Mutational analysis of a minibinder against a DUF5655 domain

The target was a DUF5655 domain-containing protein from Oscillospiraceae, with the sequence: MTAQVLEFLGGNPGRTALFEAMERVISELGDCELSVAKTQISWGNPFKFAFLSNPPRSLVRQGRAEDCLLLSFGLDHREEHPRIAAAANPYPDRWTHHVVLAEPGDIDETVKNWLECGYIFAKLKKRRR

The starting design was a 63-residue minibinder: MDKKVYEKASKIFADVLRENGLEPSRKAWREAVKEAKKKVDDPEEAEQFLRLLFMMQGVDVYQ

Predicted structure:
Amino acid sequence: MTAQVLEFLGGNPGRTALFEAMERVISELGDCELSVAKTQISWGNPFKFAFLSNPPRSLVRQGRAEDCLLLSFGLDHREEHPRIAAAANPYPDRWTHHVVLAEPGDIDETVKNWLECGYIFAKLKKRRR
Amino acid sequence: MDKKVYEKASKIFADVLRENGLEPSRKAWREAVKEAKKKVDDPEEAEQFLRLLFMMQGVDVYQ
């Protein structure tokens, strides 16, 4: 784990467990690279397909927002599921989705499937330019 | 209530992009923030969502 990732996680054990669970799922998708910014972590190859950021307080139903992370990912369609806290369609055929992660078990088969779809969608976007 | 701020932010995002030729830019970002301050009761939270949406499009809004 890099110093930049540690700084983003702020030494928070819950967020660290979430990040480690995400890393395991992301590593199974194929080649990609992690990028760290001030307020988010992202994965891409090279188009970014998944992001971890601080959740807006209004999206956190239970617990403390500082113990959660917001997962964001892009798909070519609108996914309808109770786990999706919010979604937006800023371009034709591009939907962003947001899921609040509160514990490692939230990164389950449903989330893994979304990340796989997002990974594939991002690679197709690169091929189209 | 909490989804309404995101819905307003995403509409502002889409409208501003359309007005800027679908080009996500720092100019579009500044316009989107300005619109949020006019249209949304909680512009700070709307700005947080707009920041995320622009960053996902490759626009670095942090300096």
């Amino acid at each position: 784990m890099t110093a930049q990732v540690l700084e983003f996680l702020g030494g928070n054990p819950g967020r660290t467990a979430l990040f480690e669970a995400m890393e395991r799922v992301i590593s199974e998708l194929g080649d990609c690279e992690l990028s760290v910014a001030k307020t988010q972590i992202s994965w891409g190859n090279p188009f970014k397909f998944a992001f971890l950021s601080n959740p807006p307080r209004s999206l956190v139903r239970q617990g403390r927002a500082e113990d959660c992370l917001l997962l964001s990912f892009g798909l070519d369609h609108r996914e309808e599921h109770p786990r999706i806290a919010a979604a937006a369609n800023p371009y034709p055929d591009r939907w962003t989705h947001h899921v609040v992660l509160a514990e490692p078990g939230d990164i389950d088969e449903t989330v893994k499937n979304w990340l796989e779809c997002g990974y594939i969608f991002a690679k197709l976007k690169k091929r189209r330019r | 209530m909490d989804k309404k701020v995101y819905e307003k932010a995403s509409k502002i995002f889409a409208d501003v992009l359309r007005e800027n030729g679908l080009e996500p830019s720092r100019k579009a970002w500044r316009e989107a923030v300005k619109e949020a301050k006019k249209k949304v009761d909680d512009p700070e939270e709307a700005e947080q969502f707009l920041r995320l949406l622009f960053m996902m499009q490759g626009v670095d809004v942090y300096q």

The site on the target comprised strands carrying Gln40, Phe51, Ala85 to Ala88, Thr96 and His98, bordered by loops at Thr39, Pro56 and Pro90 to Arg94, and by helical residues Arg57 to Leu59. The binder engaged it mainly through its first and third helices. All structures and binding outcomes here were computed, and none was tested experimentally. Each step modified the current lead, initially the starting design, and was compared with it.

The first step, Glu45Asp, shortened a third-helix residue that packed against target Pro56 and Ser58 and hydrogen-bonded to the serine's side chain and backbone. It was classed as neutral for predicted affinity and was not retained. Aspartate lost the backbone bond but kept the side-chain bond and the Pro56 contact, which apparently sufficed.

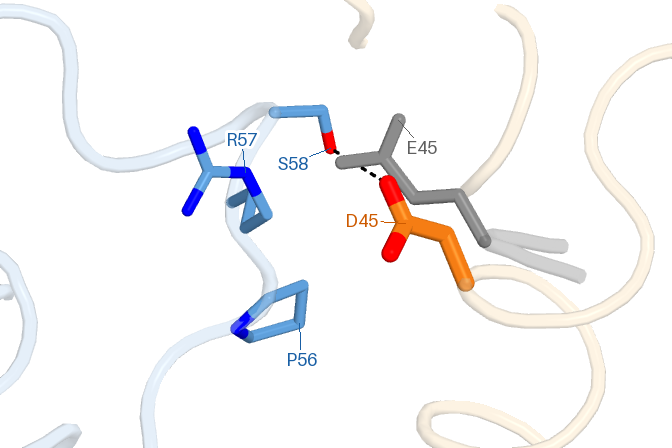
Glu45Asp beside target Pro56, Arg57 and Ser58, with the old side chain gray, the new one orange and target residues blue. Here and below, any dashes link polar atoms that lie close in one sampled model; the discussion ignores those that don't recur across predictions.

Tyr62Ser replaced a loop residue resting on target Thr39. With serine introduced, predicted affinity held steady, and the lead stood. Serine only grazed target Ala37 to Thr39, suggesting that the ring had contributed little.

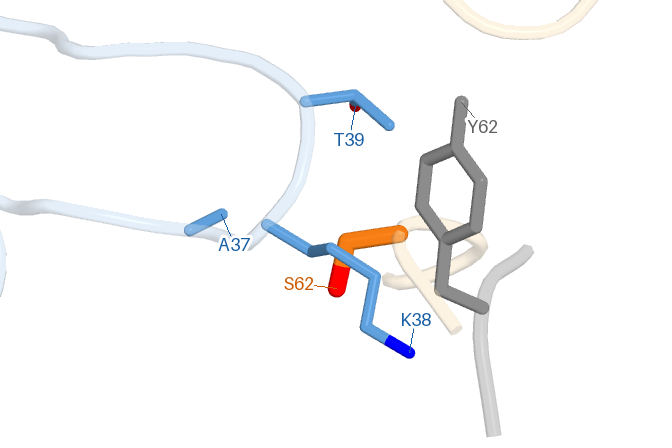
Tyr62Ser near target Ala37, Lys38 and Thr39.

Asp2Glu+Phe13Lys+Leu52Met altered a loop residue without stable contacts, a first-helix ring on target Pro90, and a third-helix leucine on target His98. Predicted affinity fell relative to the current lead, and the variant was dropped. No reliable pose emerged. A charge beside Pro90 may have been unfavorable, but the three effects could not be separated.

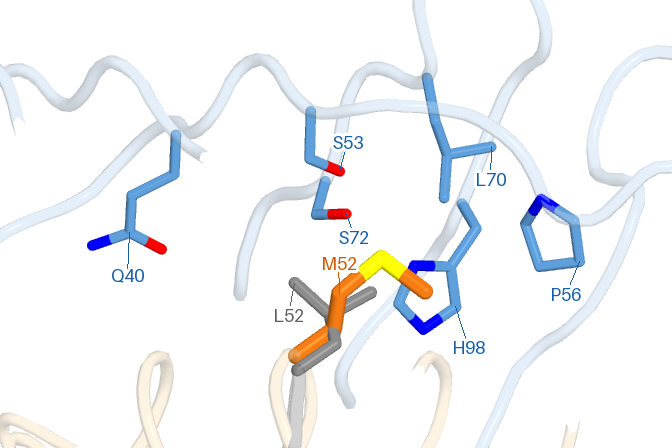
Leu52Met among target Gln40, Ser53, Pro56, Leu70, Ser72 and His98.

Leu22Tyr+Phe49Leu changed a loop residue that brushed target Tyr91 and a third-helix ring lying against target Pro56 and Leu59. The prediction was enhanced binding, and this became the current lead. Tyr22 packed on target Tyr91 and Pro92, while Leu49 kept Pro56 and binder Tyr6 picked up Leu59. Aromatic rings pair well with proline and tyrosine, although neither mutation was tested alone.

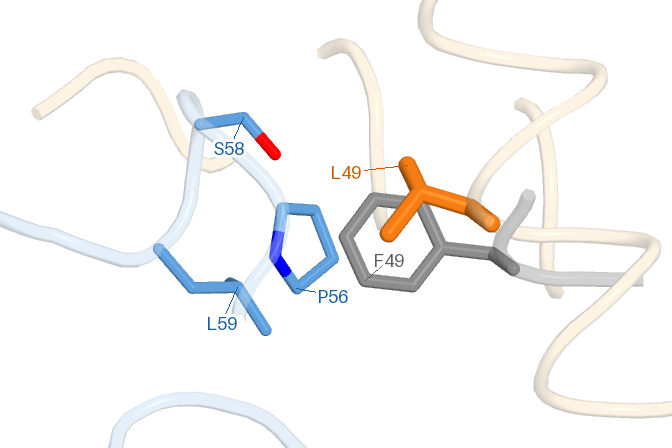
Phe49Leu beside target Pro56, Ser58 and Leu59.

Leu53Ile+Met56Val concerned the third helix, where Leu53 skimmed target His98 and Met56 lay against target Phe51, Ser72 and Thr96. Introducing the pair loosened predicted binding, so it was discarded. Ile53 reached target Ala88 and Pro90 and Val56 retained Phe51, but the binder shifted and its Glu45 lost target Ser58. Two β-branched side chains may have fitted this helix poorly.

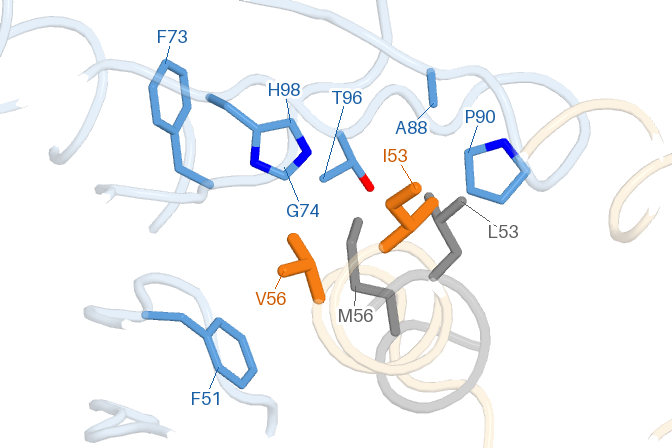
Met56Val and Leu53Ile, with the old binder laid onto the new pose, near target Phe51, Ala88, Pro90 and Thr96.

Met55Gln replaced a third-helix residue in marginal contact with target Ala37, Thr39 and Gln40. Predicted affinity afterwards was unchanged, as was the lead. Glutamine hydrogen-bonded to Thr39 and packed on Gln40, perhaps gaining little because water competes for such bonds.

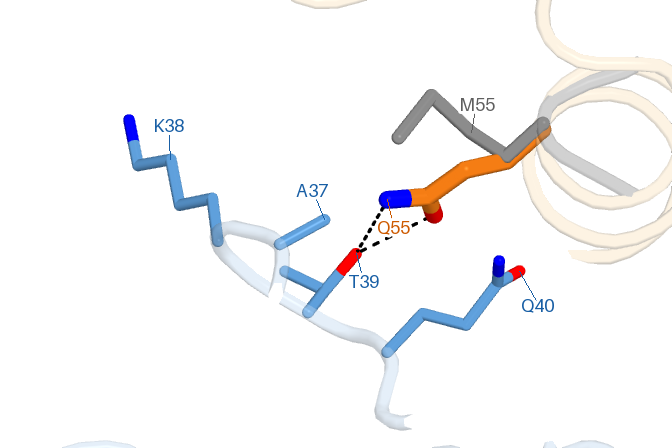
Met55Gln beside target Ala37, Lys38, Thr39 and Gln40.

Gln48His changed a third-helix residue packed against target Pro56. It was classed as enhancing predicted affinity and was carried forward. Histidine kept that contact, and the backbone of binder Met55 gained a hydrogen bond to target Gln40. The flat imidazole plausibly suited the proline better than a flexible amide did.

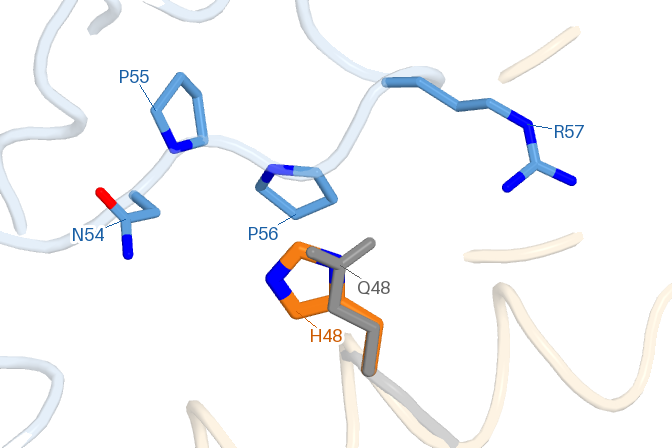
Gln48His beside target Asn54, Pro55, Pro56 and Arg57.

Leu53Thr+Met55His replaced the leucine skimming target His98 and the methionine whose backbone now bonded to target Gln40. With both introduced, predicted affinity fell sharply, and the lead stood. Thr53 met target Pro90 and Thr96, and His55 met target Phe51, in a shifted pose that separated binder Phe13 from Pro90 and binder Glu45 from target Ser58. The new packing apparently could not compensate.

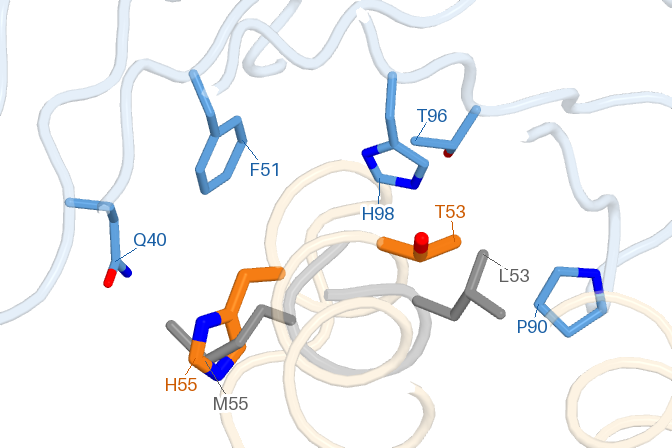
Met55His and Leu53Thr, with the old binder laid onto the new pose, near target Gln40, Phe51, Pro90, Thr96 and His98.

Gln57Glu placed a charge on a third-helix residue that packed against and hydrogen-bonded to target Tyr91. Predicted affinity rose relative to the current lead, which this variant replaced. Glutamate preserved both interactions and added a salt bridge to target Arg94, the likely source of the gain since the shape hardly changed.

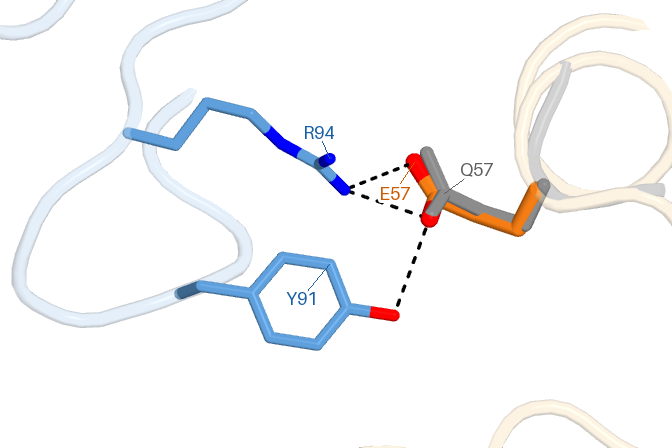
Gln57Glu beside target Tyr91 and Arg94.

Leu49Ile+Met55Gln+Met56Ala altered binder residues contacting, respectively, target Pro56, Gln40, and the Phe51, Ser72 and Thr96 patch. The prediction was stronger binding, and all three were adopted. Ile49 stayed on Pro56, Gln55 bonded to target Thr39, and Ala56 touched Phe51 while its backbone bonded to target Arg94. Alanine may have let the helix settle closer. Met55Gln had been neutral in an earlier background, but no single mutation could be credited.

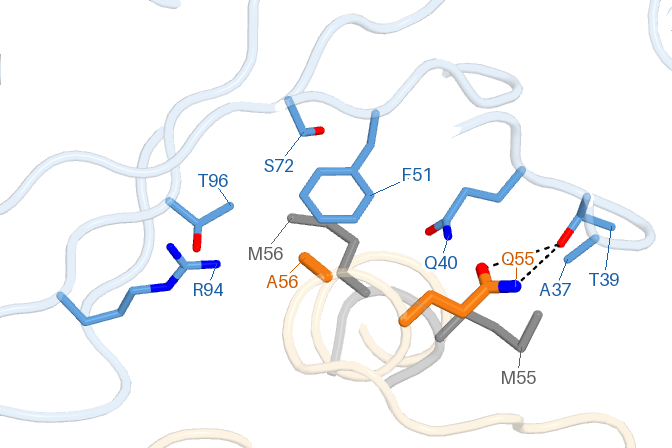
Met56Ala and Met55Gln near target Thr39, Gln40, Phe51, Arg94 and Thr96.

In Tyr22Arg+Glu45Met+Tyr62Ala, the original residues lay on target Tyr91, bonded to target Arg57 and Ser58, and contacted target Lys38 and Thr39, respectively. Introducing them gave far looser predicted binding, and they were rejected. The binder had no dependable placement. Since Tyr62 had proved replaceable, losing the ring at 22 or the carboxylate at 45 was the likelier cause.

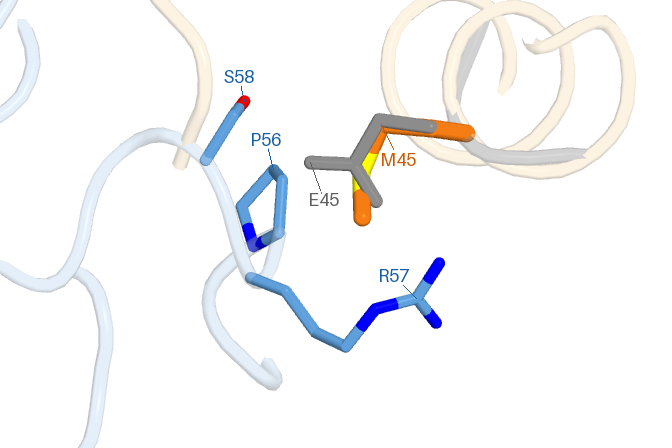
Glu45Met, laid onto the earlier design's pose, beside target Pro56, Arg57 and Ser58.

Tyr62Gln alone replaced the ring that touched target Lys38 and hydrogen-bonded to target Thr39. Predicted affinity afterwards was about the same, and tyrosine was kept. Glutamine packed along target Ala37 to Thr39 and bonded to the threonine's side chain and backbone, again suggesting a permissive edge.

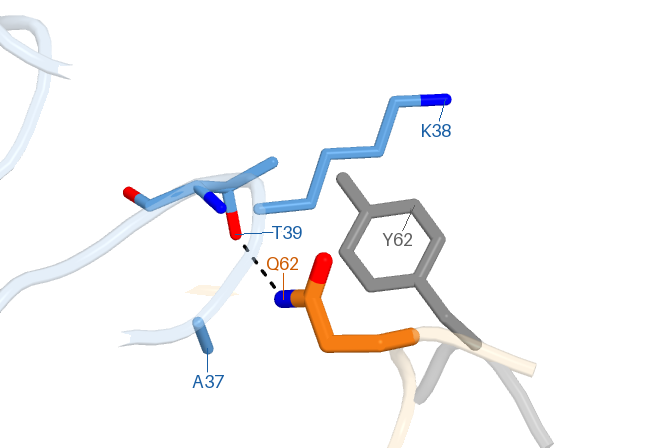
Tyr62Gln beside target Ala37, Lys38 and Thr39.

Asp2Asn removed the charge from a loop residue whose backbone bonded to that of target Ser58. It was classed as neutral for predicted affinity and set aside. Asparagine made only glancing contact with Ser58, so neither the bond nor the charge seemed important.

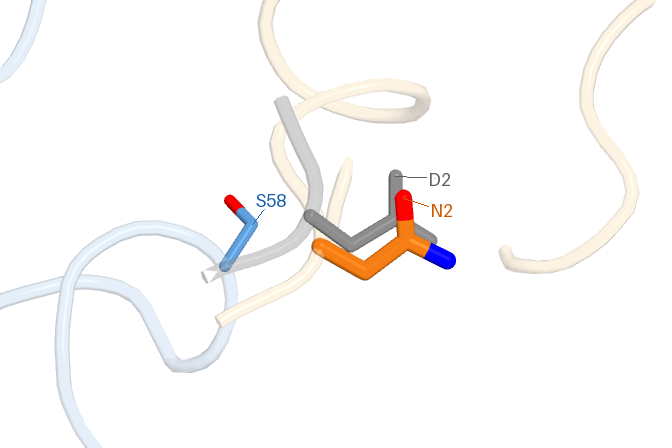
Asp2Asn near target Ser58.

His48Leu+Leu52Lys+Leu53Ile changed a histidine bonded to the backbone of target Asn54 and packed on target Pro56, a leucine also on Pro56, and a leucine on target Ala88. With these introduced, predicted affinity dropped steeply, and the lead stood. No credible pose was found. Leucine could not supply the histidine's side-chain hydrogen bonding, and lysine brought charge to a nonpolar contact, so several causes were plausible.

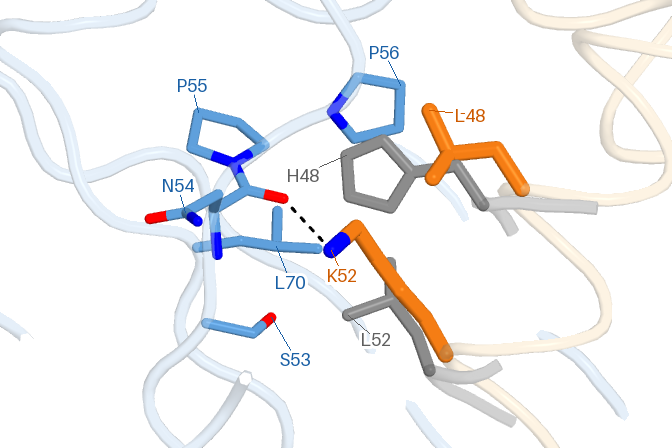
Leu52Lys and His48Leu near target Ser53, Asn54, Pro55, Pro56 and Leu70.

Leu53Tyr+Tyr62Arg replaced the binder's contacts with target Ala88 and with target Lys38 and Thr39. Predicted affinity stayed level with that of the current lead, which was kept. Tyr53 packed on target Pro90 and Thr96, whereas Arg62 found no lasting partner. Position 53 apparently had room for a ring, though opposing effects might have cancelled.

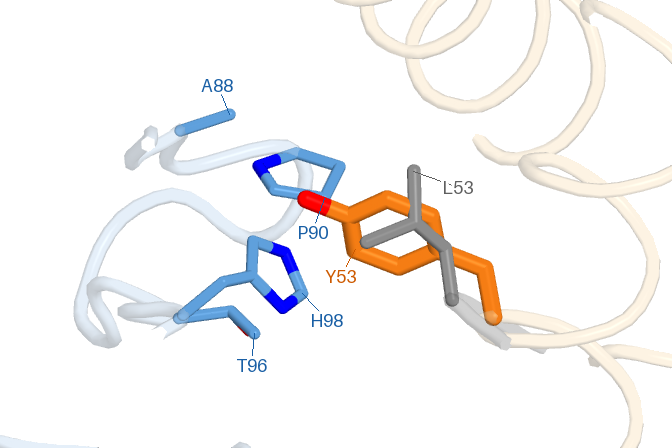
Leu53Tyr among target Ala88, Pro90, Thr96 and His98.

Tyr6Leu+Ala14Leu+Glu45Lys involved a first-helix tyrosine packed on target Leu59 and Ala86 to Ala88 and bonded to target His98, an alanine grazing target Asn89 and Pro90, and the glutamate bonded to target Arg57 and Ser58. The prediction was greatly reduced binding, and the variant was dropped. Its pose was uncertain. Loss of the broad Tyr6 contact, crowding at 14 and a positive charge facing Arg57 could each have contributed.

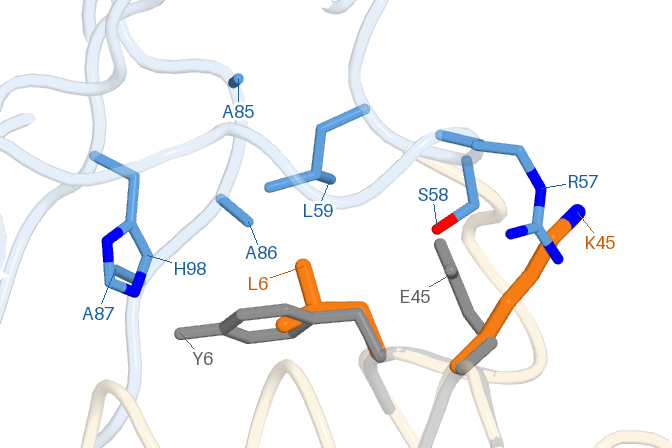
Tyr6Leu and Glu45Lys, laid onto the earlier design's pose, near target Arg57, Ser58, Leu59, Ala86 and His98.

Phe13Gln replaced the first-helix ring on target Pro90. Introducing it tightened predicted binding, giving a new current lead. Glutamine kept the contact, binder Ala14 joined it, and binder Glu57 packed against target Arg94. The slimmer side chain may have allowed a closer approach to this loop.

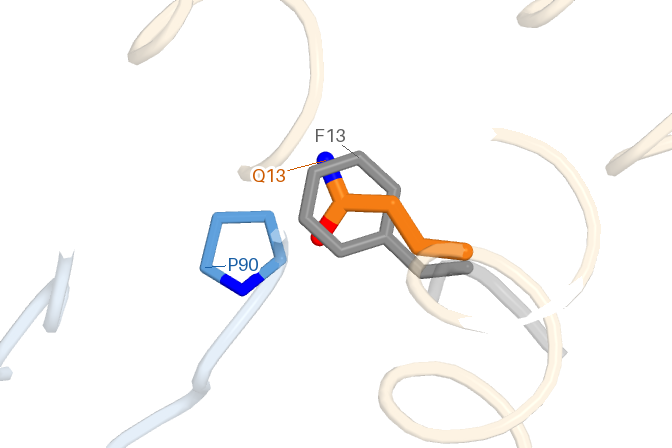
Phe13Gln beside target Pro90.

Glu57Asp shortened the residue that hydrogen-bonded to target Tyr91 and Thr96 and formed the salt bridge with target Arg94. Predicted affinity afterwards was reduced, so glutamate remained. Aspartate kept the salt bridge and the Tyr91 bond but lost Thr96, while binder Gln13 and Ala14 left target Pro90. Reach therefore appeared to matter alongside charge.

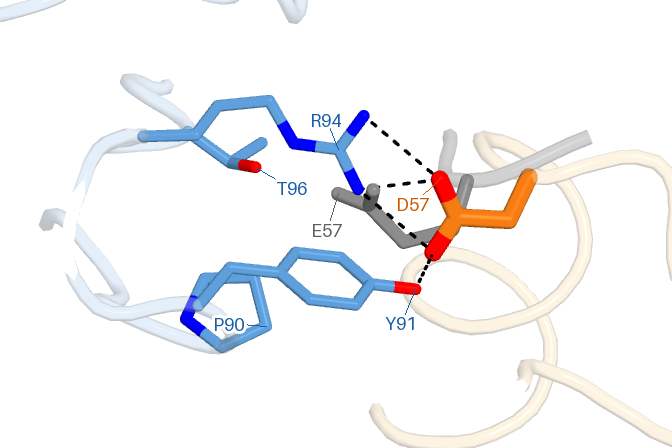
Glu57Asp near target Pro90, Tyr91, Arg94 and Thr96.

Ser10Asp changed a first-helix residue packed on target Ala88. It was classed as neutral for predicted affinity and was not adopted. Aspartate added a hydrogen bond to the backbone of target Asn89, perhaps offset by the cost of desolvating its charge.

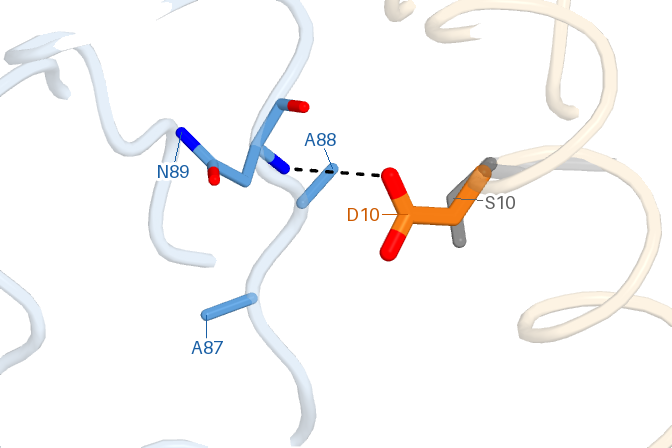
Ser10Asp beside target Ala87, Ala88 and Asn89.

The best design carried Phe13Gln+Leu22Tyr+Gln48His+Phe49Ile+Met55Gln+Met56Ala+Gln57Glu. It had a confidently modelled interface and far better predicted binding than the starting design. Its sequence was: MDKKVYEKASKIQADVLRENGYEPSRKAWREAVKEAKKKVDDPEEAEHILRLLFQAEGVDVYQ

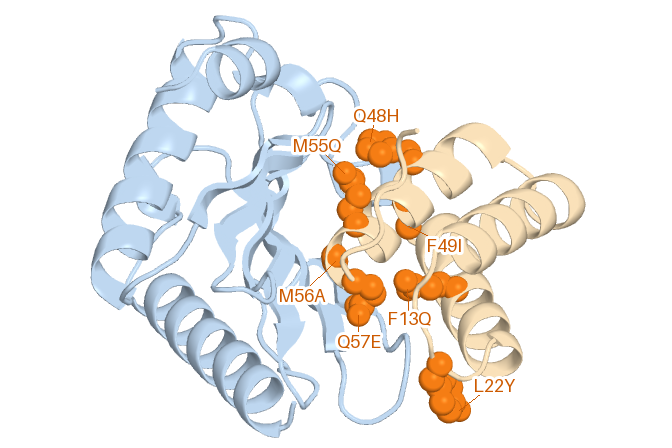
The final complex, with the target pale blue, the binder pale orange and side chains differing from the start as orange spheres.

The predictions favored, most clearly, three binder residues tested singly: glutamate at 57, long enough to join target Tyr91, Arg94 and Thr96; histidine at 48, against target Asn54 and Pro56; and glutamine at 13, beside target Pro90. They also supported an acid at 45, facing target Arg57 and Ser58. Combined mutations gave less direct support for tyrosines at 6, by target His98, and at 22, by target Tyr91, for aliphatic residues at 49 and 52 around target Pro56, and for alanine at 56 against target Phe51. Binder positions 2, 10 and 62 were tolerant, and extra hydrogen bonds near target Thr39 or Asn89 brought no predicted gain alone. The predictions disfavored shortening Glu57 and, with individual causes unresolved, combinations containing a β-branched residue at 53 or a positive charge at 13, 22, 45 or 52.